Picture a binding site that is greasy in the middle and polar around the rim. The greasy part, built from leucine and phenylalanine side chains on helices and a nearby strand, needs to be filled by something that fits. The exposed backbone of that strand wants hydrogen-bond partners, and the charged residues at the edge can help or hurt depending on what faces them. The target is a putative quinol monooxygenase from an unclassified Pseudomonas, and the sequence shown may be just one domain of it. The binder is a nanobody. Everything below, structures and outcomes alike, is computed; nothing has been measured in an assay.

Target sequence: MSNAVHLLATLHAHPGHGPTLEAALRQLVPASRAEAGCLQYELHQDRDTPERFYMLEIWRSAAALEHHRQTEHFLRFGREHGHLLANFKLTYHTPLA
Starting nanobody: QVQLVESGGGSVQAGGSLRLSCAASGSIDSLYAIGWYRQAPGKQRELVAAIKLFGRKEYADFVKGRFTISRDNAKNTVYLQMNSLKPEDTAVYYCKAILSDPDDPSKKYDYWGQGTQVTVSS

In silico complex, binder last:
Amino acid sequence: MSNAVHLLATLHAHPGHGPTLEAALRQLVPASRAEAGCLQYELHQDRDTPERFYMLEIWRSAAALEHHRQTEHFLRFGREHGHLLANFKLTYHTPLA
Amino acid sequence: QVQLVESGGGSVQAGGSLRLSCAASGSIDSLYAIGWYRQAPGKQRELVAAIKLFGRKEYADFVKGRFTISRDNAKNTVYLQMNSLKPEDTAVYYCKAILSDPDDPSKKYDYWGQGTQVTVSS
Repeated sequence: MSNAVHLLATLHAHPGHGPTLEAALRQLVPASRAEAGCLQYELHQDRDTPERFYMLEIWRSAAALEHHRQTEHFLRFGREHGHLLANFKLTYHTPLA
Repeated sequence: QVQLVESGGGSVQAGGSLRLSCAASGSIDSLYAIGWYRQAPGKQRELVAAIKLFGRKEYADFVKGRFTISRDNAKNTVYLQMNSLKPEDTAVYYCKAILSDPDDPSKKYDYWGQGTQVTVSS
């Protein structure tokens, strides 16, 4: 697991589009978890800001993450639902405990 | 803070090709969009192509399949492959990055490169 990539994706919907973004993200989860390189893919919603979501991700390697970004389910999400996003941030991190 | 450095501009005859590069340095963790704009003398700056969230690509109508935008994540570099160039493509081409504030979705920050000249002669 020394090659694993730990990633927090923070996704913020445009006002009023939270439920639509949630539904789209929920569809993305099982397809992403089915990828051989996916070690974790968990969808969370911010407790205070209902339009803000988090995807907690662990990928077997950088190559596995790049493969994920080329899958049809990832690309389709971008085409059909990318307009729902007001902002997006990726935080790469190191597990310490 | 992000810095953008364009390269690959120059002069070419009509029908020719050029590949522009935009190397990004600094933090791009909150990148909302990155792409290319152009400005011809006496005209307003206009979008050429952009890569948005989740790899979504957008092209201006005048591109008509002649240009392809791509990104090399390992090098933090965005490319514009320009084929079948026409004299009306003559312009300064600017790389632009838009970063979002993850805590305030109403705040976006534009960063521009210095531009690279493309000249297409008949």

Binder residues are numbered straight along the chain, not by an antibody scheme. In the starting model, Phe54 in CDR2 sits in the greasy patch against target Leu11, Phe74, Phe77, Gly78, Leu85 and Phe88. Asp29 in CDR1 lies along target Lys89 and Leu90, while CDR3 runs past target His12, Ala86 and Asn87. Each candidate below is compared with the reference, meaning the best design so far, which at first is the starting nanobody.

The first candidate is L53P + S100G. In the reference, Leu53 in CDR2 packs against target Leu85 and Phe88, and Ser100 in CDR3 rests on target Asn87. According to the prediction, the variant binds the target far better than the reference, so it becomes the new reference. Pro53 keeps both of Leu53's neighbors, while Gly100 only grazes Asn87. The visible gain is elsewhere: the side chain of Tyr32 now hydrogen-bonds to the backbone of target Leu85. That may be part of the benefit, but the pair doesn't show which change brought it.

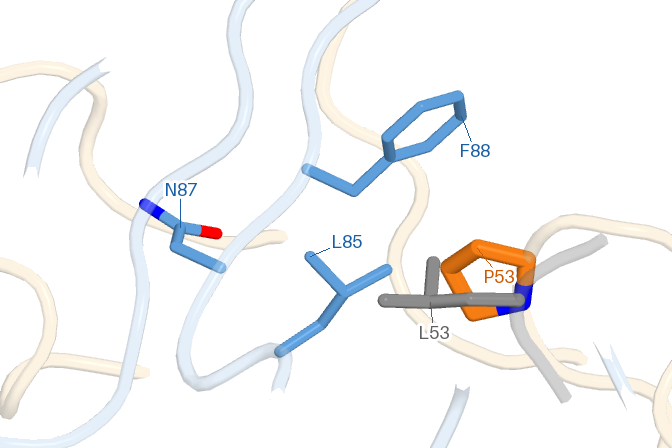
Close-up of L53P, with the old side chain in gray, the new one in orange and target residues Leu85, Asn87 and Phe88 in blue. Throughout, dashed lines are the polar contacts of just the one model drawn; the description keeps to bonds found in a majority of the models.

Next is Y32M + F54W. Tyr32 makes that hydrogen bond to the Leu85 backbone and also packs on target Asn87; Phe54 now reaches target Leu28 as well as its earlier partners. The modelled interaction loses a great deal of strength against the reference, which stays as it was. Met32 touches Asn87 and Phe88 but has no hydroxyl to replace the lost hydrogen bond. Trp54 stays in the greasy patch without reaching Leu28, and Pro53 comes off Leu85. A likely factor is that tryptophan is bulkier than the space that suits phenylalanine.

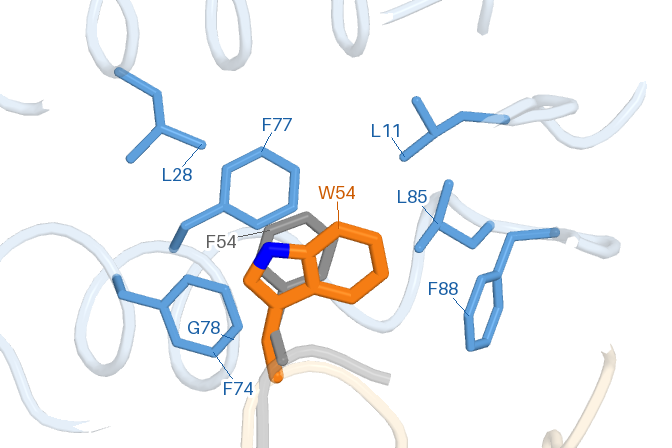
Close-up of F54W, with target residues Leu11, Leu28, Phe74, Phe77, Gly78, Leu85 and Phe88.

Now R56Y + P105L. Arg56 in CDR2 lies against target Gly78, Gly82 and His83, and Pro105 in CDR3 packs on target His12. Predicted verdict for this variant: destabilizing for binding, by a clear margin, so the reference stands. Locally, Leu105 looks busier, touching His12, Arg52 and Asn87 and adding a backbone hydrogen bond to Asn87. Tyr56 shifts to Gly78 and Arg79. Meanwhile Asp29 leaves Leu90, Asn73 loses its hydrogen bond to target Glu66, and Asp101 loses its backbone hydrogen bond to Asn87. Those losses may outweigh the local gains, whichever change causes them.

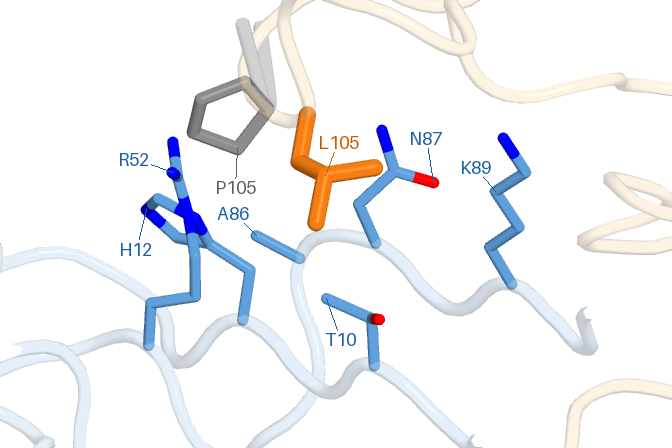
Close-up of P105L, with target residues Thr10, His12, Arg52, Ala86, Asn87 and Lys89.

The next candidate, Y32L + P53D, changes the tyrosine that bonds to the Leu85 backbone and the proline that covers Leu85 and Phe88. With the reference as baseline, it is predicted to lower affinity for the target sharply, and it is dropped. The model doesn't place either new side chain reliably, so there are no new contacts worth reading. A plausible reason is that Asp53 would put a negative charge beside greasy Leu85 and Phe88, though Leu32 also gives up the tyrosine hydroxyl.

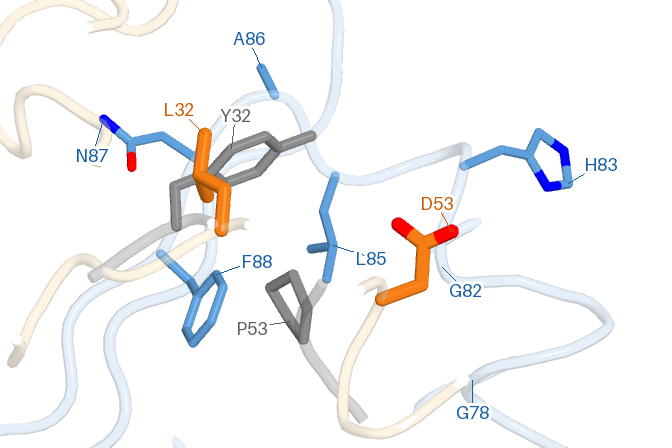
Close-up of Y32L + P53D, with target residues Gly78, Gly82, His83, Leu85, Ala86, Asn87 and Phe88.

P53S + G100D works on the same proline, along with the glycine that only skims Asn87. According to the prediction, this variant binds the target far worse than the reference, which is kept. Asp100 does find partners: it packs on Asn87, and its side chain hydrogen-bonds to the backbone of Phe88. Arg56 also gains a side-chain hydrogen bond to the Gly82 backbone. But Ser53 touches only Phe88, and Tyr32 loses its bond to Leu85. Serine is small and polar, so it probably covers the greasy surface less well.

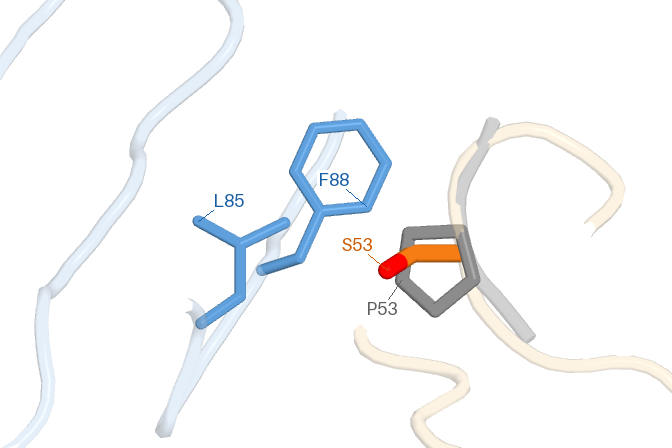
Close-up of P53S, with target residues Leu85 and Phe88.

S27N + G55N starts from two quiet positions. Ser27 in CDR1 has no steady contact with the target, and Gly55 in CDR2 just brushes Phe74. The modelled interaction gains clear strength over the reference, so this pair is carried forward. Asn27 still has no steady partner, while Asn55 now packs on target Leu75. The new contact makes G55N the more readable half, perhaps because glycine had no side chain to offer there, but the two changes were never separated.

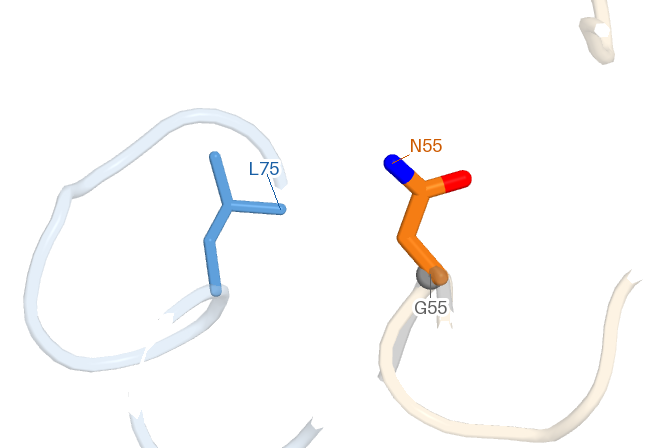
Close-up of G55N, with target residue Leu75.

With Asn55 in the reference, the next candidate is Y32K + N55Y. Tyr32 bonds to the Leu85 backbone and packs on Ala86 and Asn87; Asn55 rests on Leu75. Predicted verdict: strongly destabilizing for binding, and the reference stays. Lys32 still finds a hydrogen bond, now to the Ala86 backbone, and Tyr55 covers Arg69 as well as Leu75. Around them, Pro53 loses Leu85, Phe54 loses Leu28 and Arg56 loses His83. One hydrogen bond evidently isn't enough; lysine lacks the aromatic ring, which may matter as much as the hydroxyl.

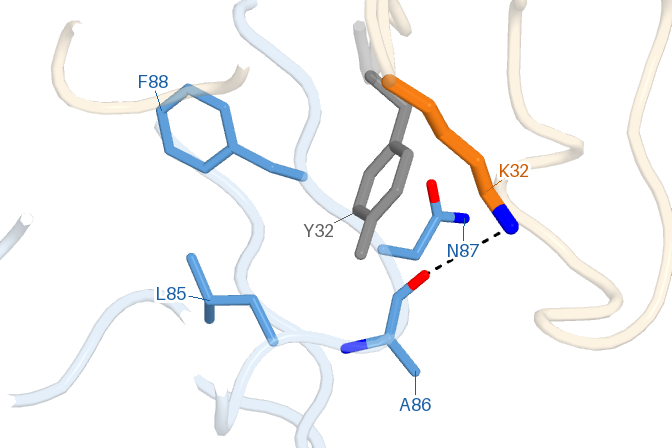
Close-up of Y32K, with target residues Leu85, Ala86, Asn87 and Phe88.

P53M + F54Q goes to the middle of CDR2, where Pro53 covers Leu85 and Phe88 and Phe54 fills the greasy patch from Leu11 and Leu28 across to Phe88. With the reference as baseline, this pair is predicted to lower affinity by a large margin, so it isn't kept. Neither new side chain has a dependable position in the model. The likeliest problem is Gln54, a polar side chain where the surroundings are mostly hydrophobic.

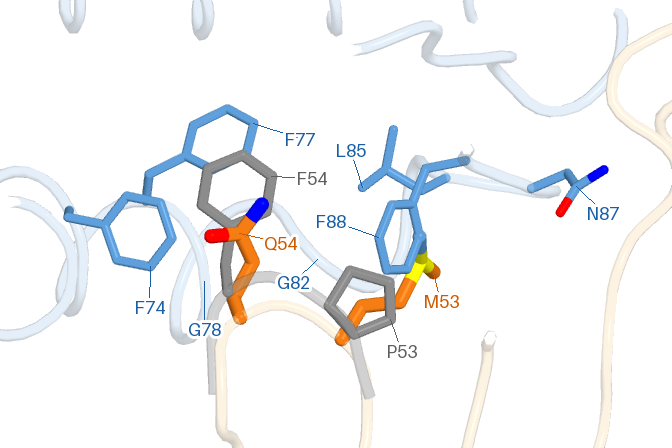
Close-up of P53M + F54Q, with target residues Phe74, Phe77, Gly78, Gly82, Leu85, Asn87 and Phe88.

P53L + N55F puts leucine back at 53, against Leu85 and Phe88, and replaces the asparagine that sits on Leu75. According to the prediction, the variant binds the target far worse than the reference, which holds. Leu53 keeps the same neighbors as proline, and Phe55 spreads over Arg69, Phe74 and Leu90. In exchange, Phe54 loses Leu28, and Arg56 comes away from Gly82 and His83. Phe55 is much larger than asparagine and may be disturbing its neighbors, though Leu53 can't be cleared of blame.

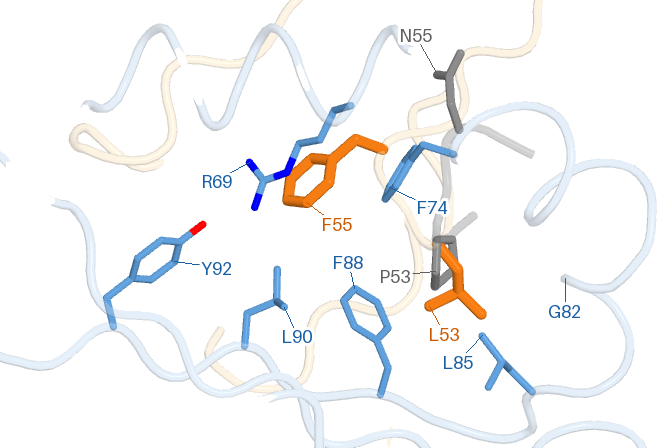
Close-up of P53L + N55F, with target residues Arg69, Phe74, Gly82, Leu85, Phe88, Leu90 and Tyr92.

D29A + G100D touches CDR1 and CDR3. Asp29 packs on Lys89 and Leu90 and shares a backbone-to-backbone hydrogen bond with Leu90; Gly100 barely meets Asn87. The modelled interaction loses much of its strength against the reference, so the reference is unchanged. Ala29 keeps the backbone bond but not the packing. Asp100 hydrogen-bonds to Asn87 and, through its side chain, to the Phe88 backbone, yet Asp101 drops its own backbone bond to Asn87. Alanine also removes a negative charge close to Lys89, which is a reasonable suspect.

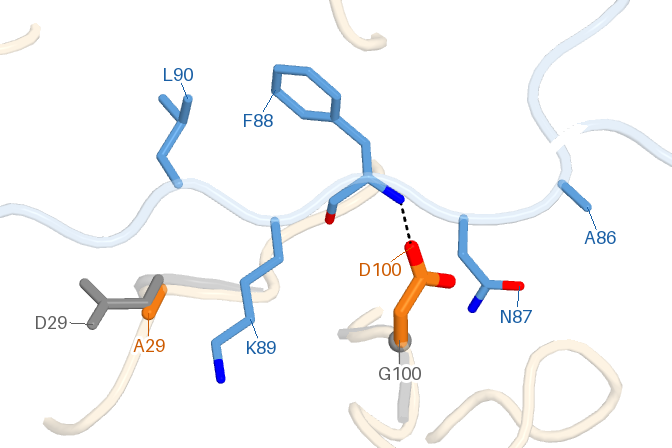
Close-up of D29A + G100D, with target residues Ala86, Asn87, Phe88, Lys89 and Leu90.

F54L + N55L changes the residue in the greasy patch and its neighbor on Leu75. Predicted verdict: strongly destabilizing for binding, with no change of reference. Leu54 holds on to Phe77, Gly78, Leu85 and Phe88 but gives up Leu11, Leu28 and Phe74. Leu55 trades Leu75 for Arg69 and Phe74. Asp29 also loses Leu90, and Pro53 loses Leu85. Leucine is hydrophobic enough for the patch, but it is smaller than phenylalanine and probably leaves part of it unfilled.

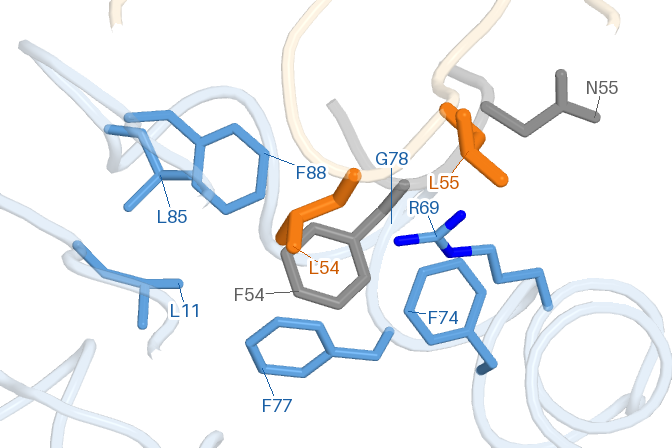
Close-up of F54L + N55L, with target residues Leu11, Arg69, Phe74, Phe77, Gly78, Leu85 and Phe88.

P53F + G100S enlarges the residue over Leu85 and Phe88 and restores the serine of the starting design near Asn87. With the reference as baseline, the pair is predicted to lower affinity greatly, and it goes no further. Phe53 keeps both neighbors, and Ser100 still only grazes Asn87. Arg56 gains a side-chain hydrogen bond to the Gly78 backbone and Pro105 gains Asn87, but Tyr32 loses both its bond to Leu85 and its packing on Ala86, and Asp29 leaves Lys89. The contacts at the changed positions don't explain so large a drop.

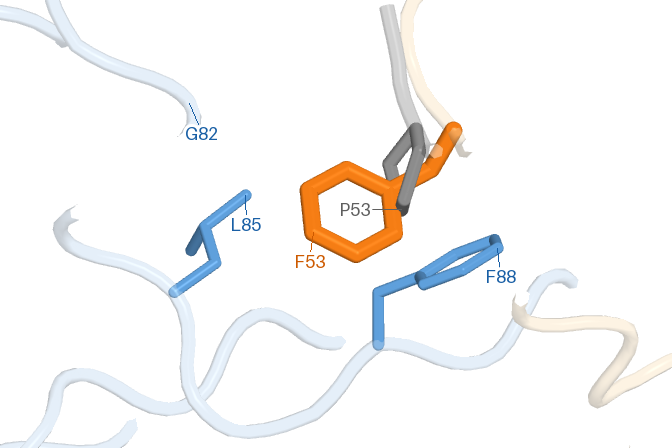
Close-up of P53F, with target residues Gly82, Leu85 and Phe88.

P102R + D104Q moves further along CDR3. Pro102 packs on target Lys89, and Asp104 has no steady contact. According to the prediction, this variant binds the target better than the reference, by a clear margin, and it takes over as the reference. Arg102 packs on Thr10, and its backbone hydrogen-bonds to His12; the backbone of Gln104 bonds to Asn87. Asp29 also changes partners, giving up Lys89 and the backbone bond to Leu90 for a salt bridge with Arg69 and a hydrogen bond to Tyr92. That pairing of opposite charges may contribute, but the two changes can't be told apart.

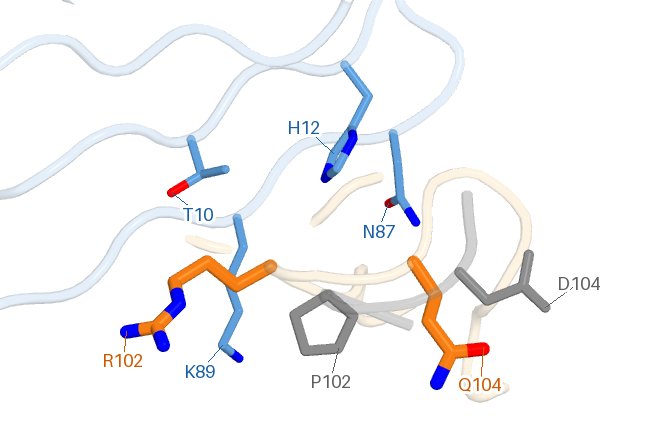
Close-up of P102R + D104Q, with target residues Thr10, His12, Asn87 and Lys89.

F54V + G100M returns to the greasy patch, where Phe54 now packs on Leu11, Leu28, Phe74, Phe77, Gly78 and Leu85, and to Gly100, which skims Asn87, Phe88 and Lys89. The modelled interaction loses a great deal of strength against the reference, which stays. The model gives no trustworthy placement for either new side chain. Valine is smaller still than leucine, so underfilling is again a fair guess, with Met100 as a possible accomplice.

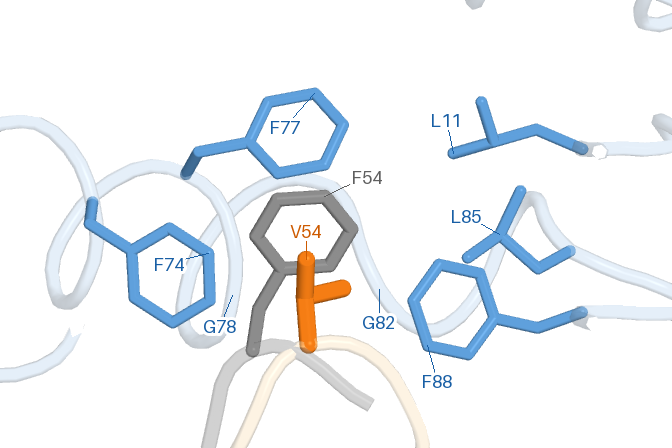
Close-up of F54V, with target residues Leu11, Phe74, Phe77, Gly78, Gly82, Leu85 and Phe88.

N55V + G100F replaces the asparagine on Leu75 and the same skimming glycine. Predicted verdict: strongly destabilizing for binding, so the reference is kept. Val55 stays on Leu75, and Phe100 packs on Ala86, Asn87 and Phe88. Phe54 regains Phe88, Arg56 gains a side-chain bond to the Gly82 backbone, and Asp29 recovers its backbone bond to Leu90. What disappears is Asp29's salt bridge with Arg69 and its hydrogen bond to Tyr92, and losing that charge pairing may cost more than the added packing returns.

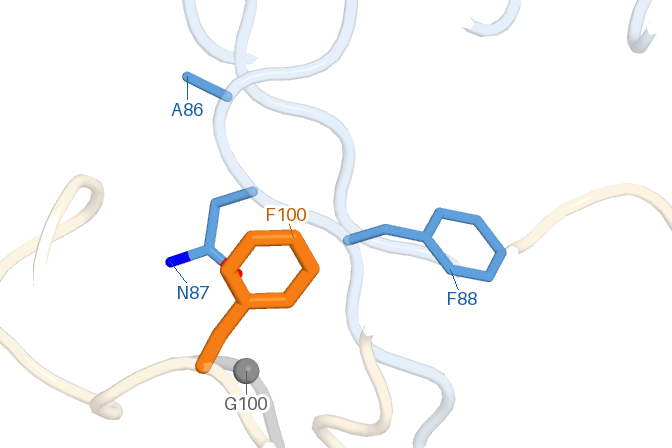
Close-up of G100F, with target residues Ala86, Asn87 and Phe88.

L31I + P53Q pairs a CDR1 residue that hardly meets Phe88 with the proline on Leu85 and Phe88. With the reference as baseline, it is predicted to lower affinity by a wide margin, and the reference remains in place. Ile31 has no steady contact, while Gln53 keeps both of proline's neighbors. Ser30 gains Lys89, Phe54 gains Phe88 and Arg56 bonds through its side chain to the Gly82 backbone, but Asp29 no longer packs on Arg69, Phe54 loses Leu28 and Arg56 loses His83. Gln53 sets a polar group against a greasy surface, which may be part of it.

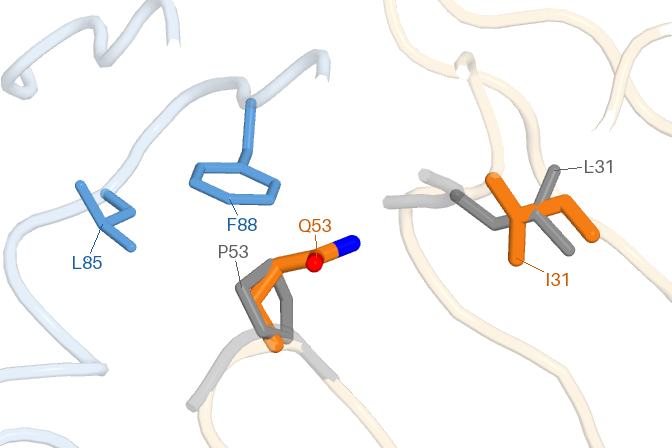
Close-up of L31I + P53Q, with target residues Leu85 and Phe88.

That leaves the P102R + D104Q candidate as the overall best. It carries S27N, L53P, G55N, S100G, P102R and D104Q relative to the start, and is predicted to bind far better than the starting nanobody.

Best design: QVQLVESGGGSVQAGGSLRLSCAASGNIDSLYAIGWYRQAPGKQRELVAAIKPFNRKEYADFVKGRFTISRDNAKNTVYLQMNSLKPEDTAVYYCKAILGDRDQPSKKYDYWGQGTQVTVSS

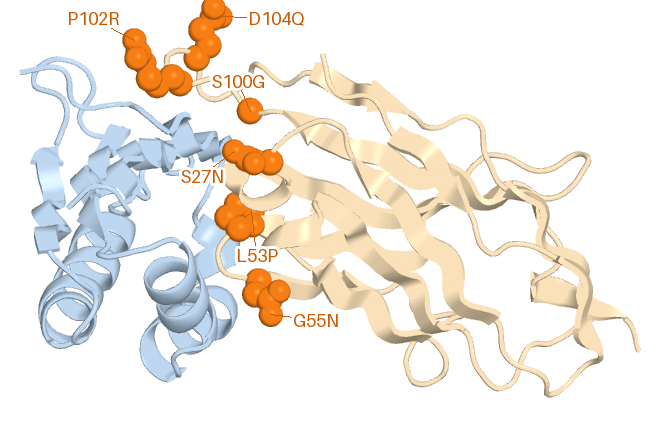
The whole final complex, with the target in pale blue, the binder in pale orange and the side chains that differ from the start as orange spheres.

So what does this target want from a binder? The predictions favor a phenylalanine at 54, filling the patch formed by target Leu11, Leu28, Phe74, Phe77, Gly78 and Leu85. Larger tryptophan, smaller leucine and valine, and polar glutamine all sit in candidates that fare much worse. They also favor tyrosine at 32, which combines an aromatic ring with a hydrogen bond to the Leu85 backbone; methionine, leucine and lysine each lose at least part of that.

At 53, keep the compact proline over Leu85 and Phe88. Polar, charged and larger hydrophobic replacements all come out far behind, even when the contacts look intact. At 55, a modest polar asparagine on Leu75 is favored over tyrosine, phenylalanine, leucine or valine. At 100, glycine is the safer choice, since side chains that gain contacts there still appear in losing pairs. An acid at 29 suits the edge near Arg69 and Lys89, and the CDR3 backbone does useful work along His12 and Asn87, with arginine at 102 and glutamine at 104 in the best design. Arg56 and Pro105 look worth keeping, on the thinner evidence of a single joint change.

The doubt to carry along is that every candidate changed two positions at once, so these preferences rest on patterns across pairs, not on isolated effects. The broader caution is not to judge a change by its new contacts alone: on this surface, extra packing or an extra hydrogen bond in one place often comes with losses at Asp29, Tyr32, Phe54 or Arg56.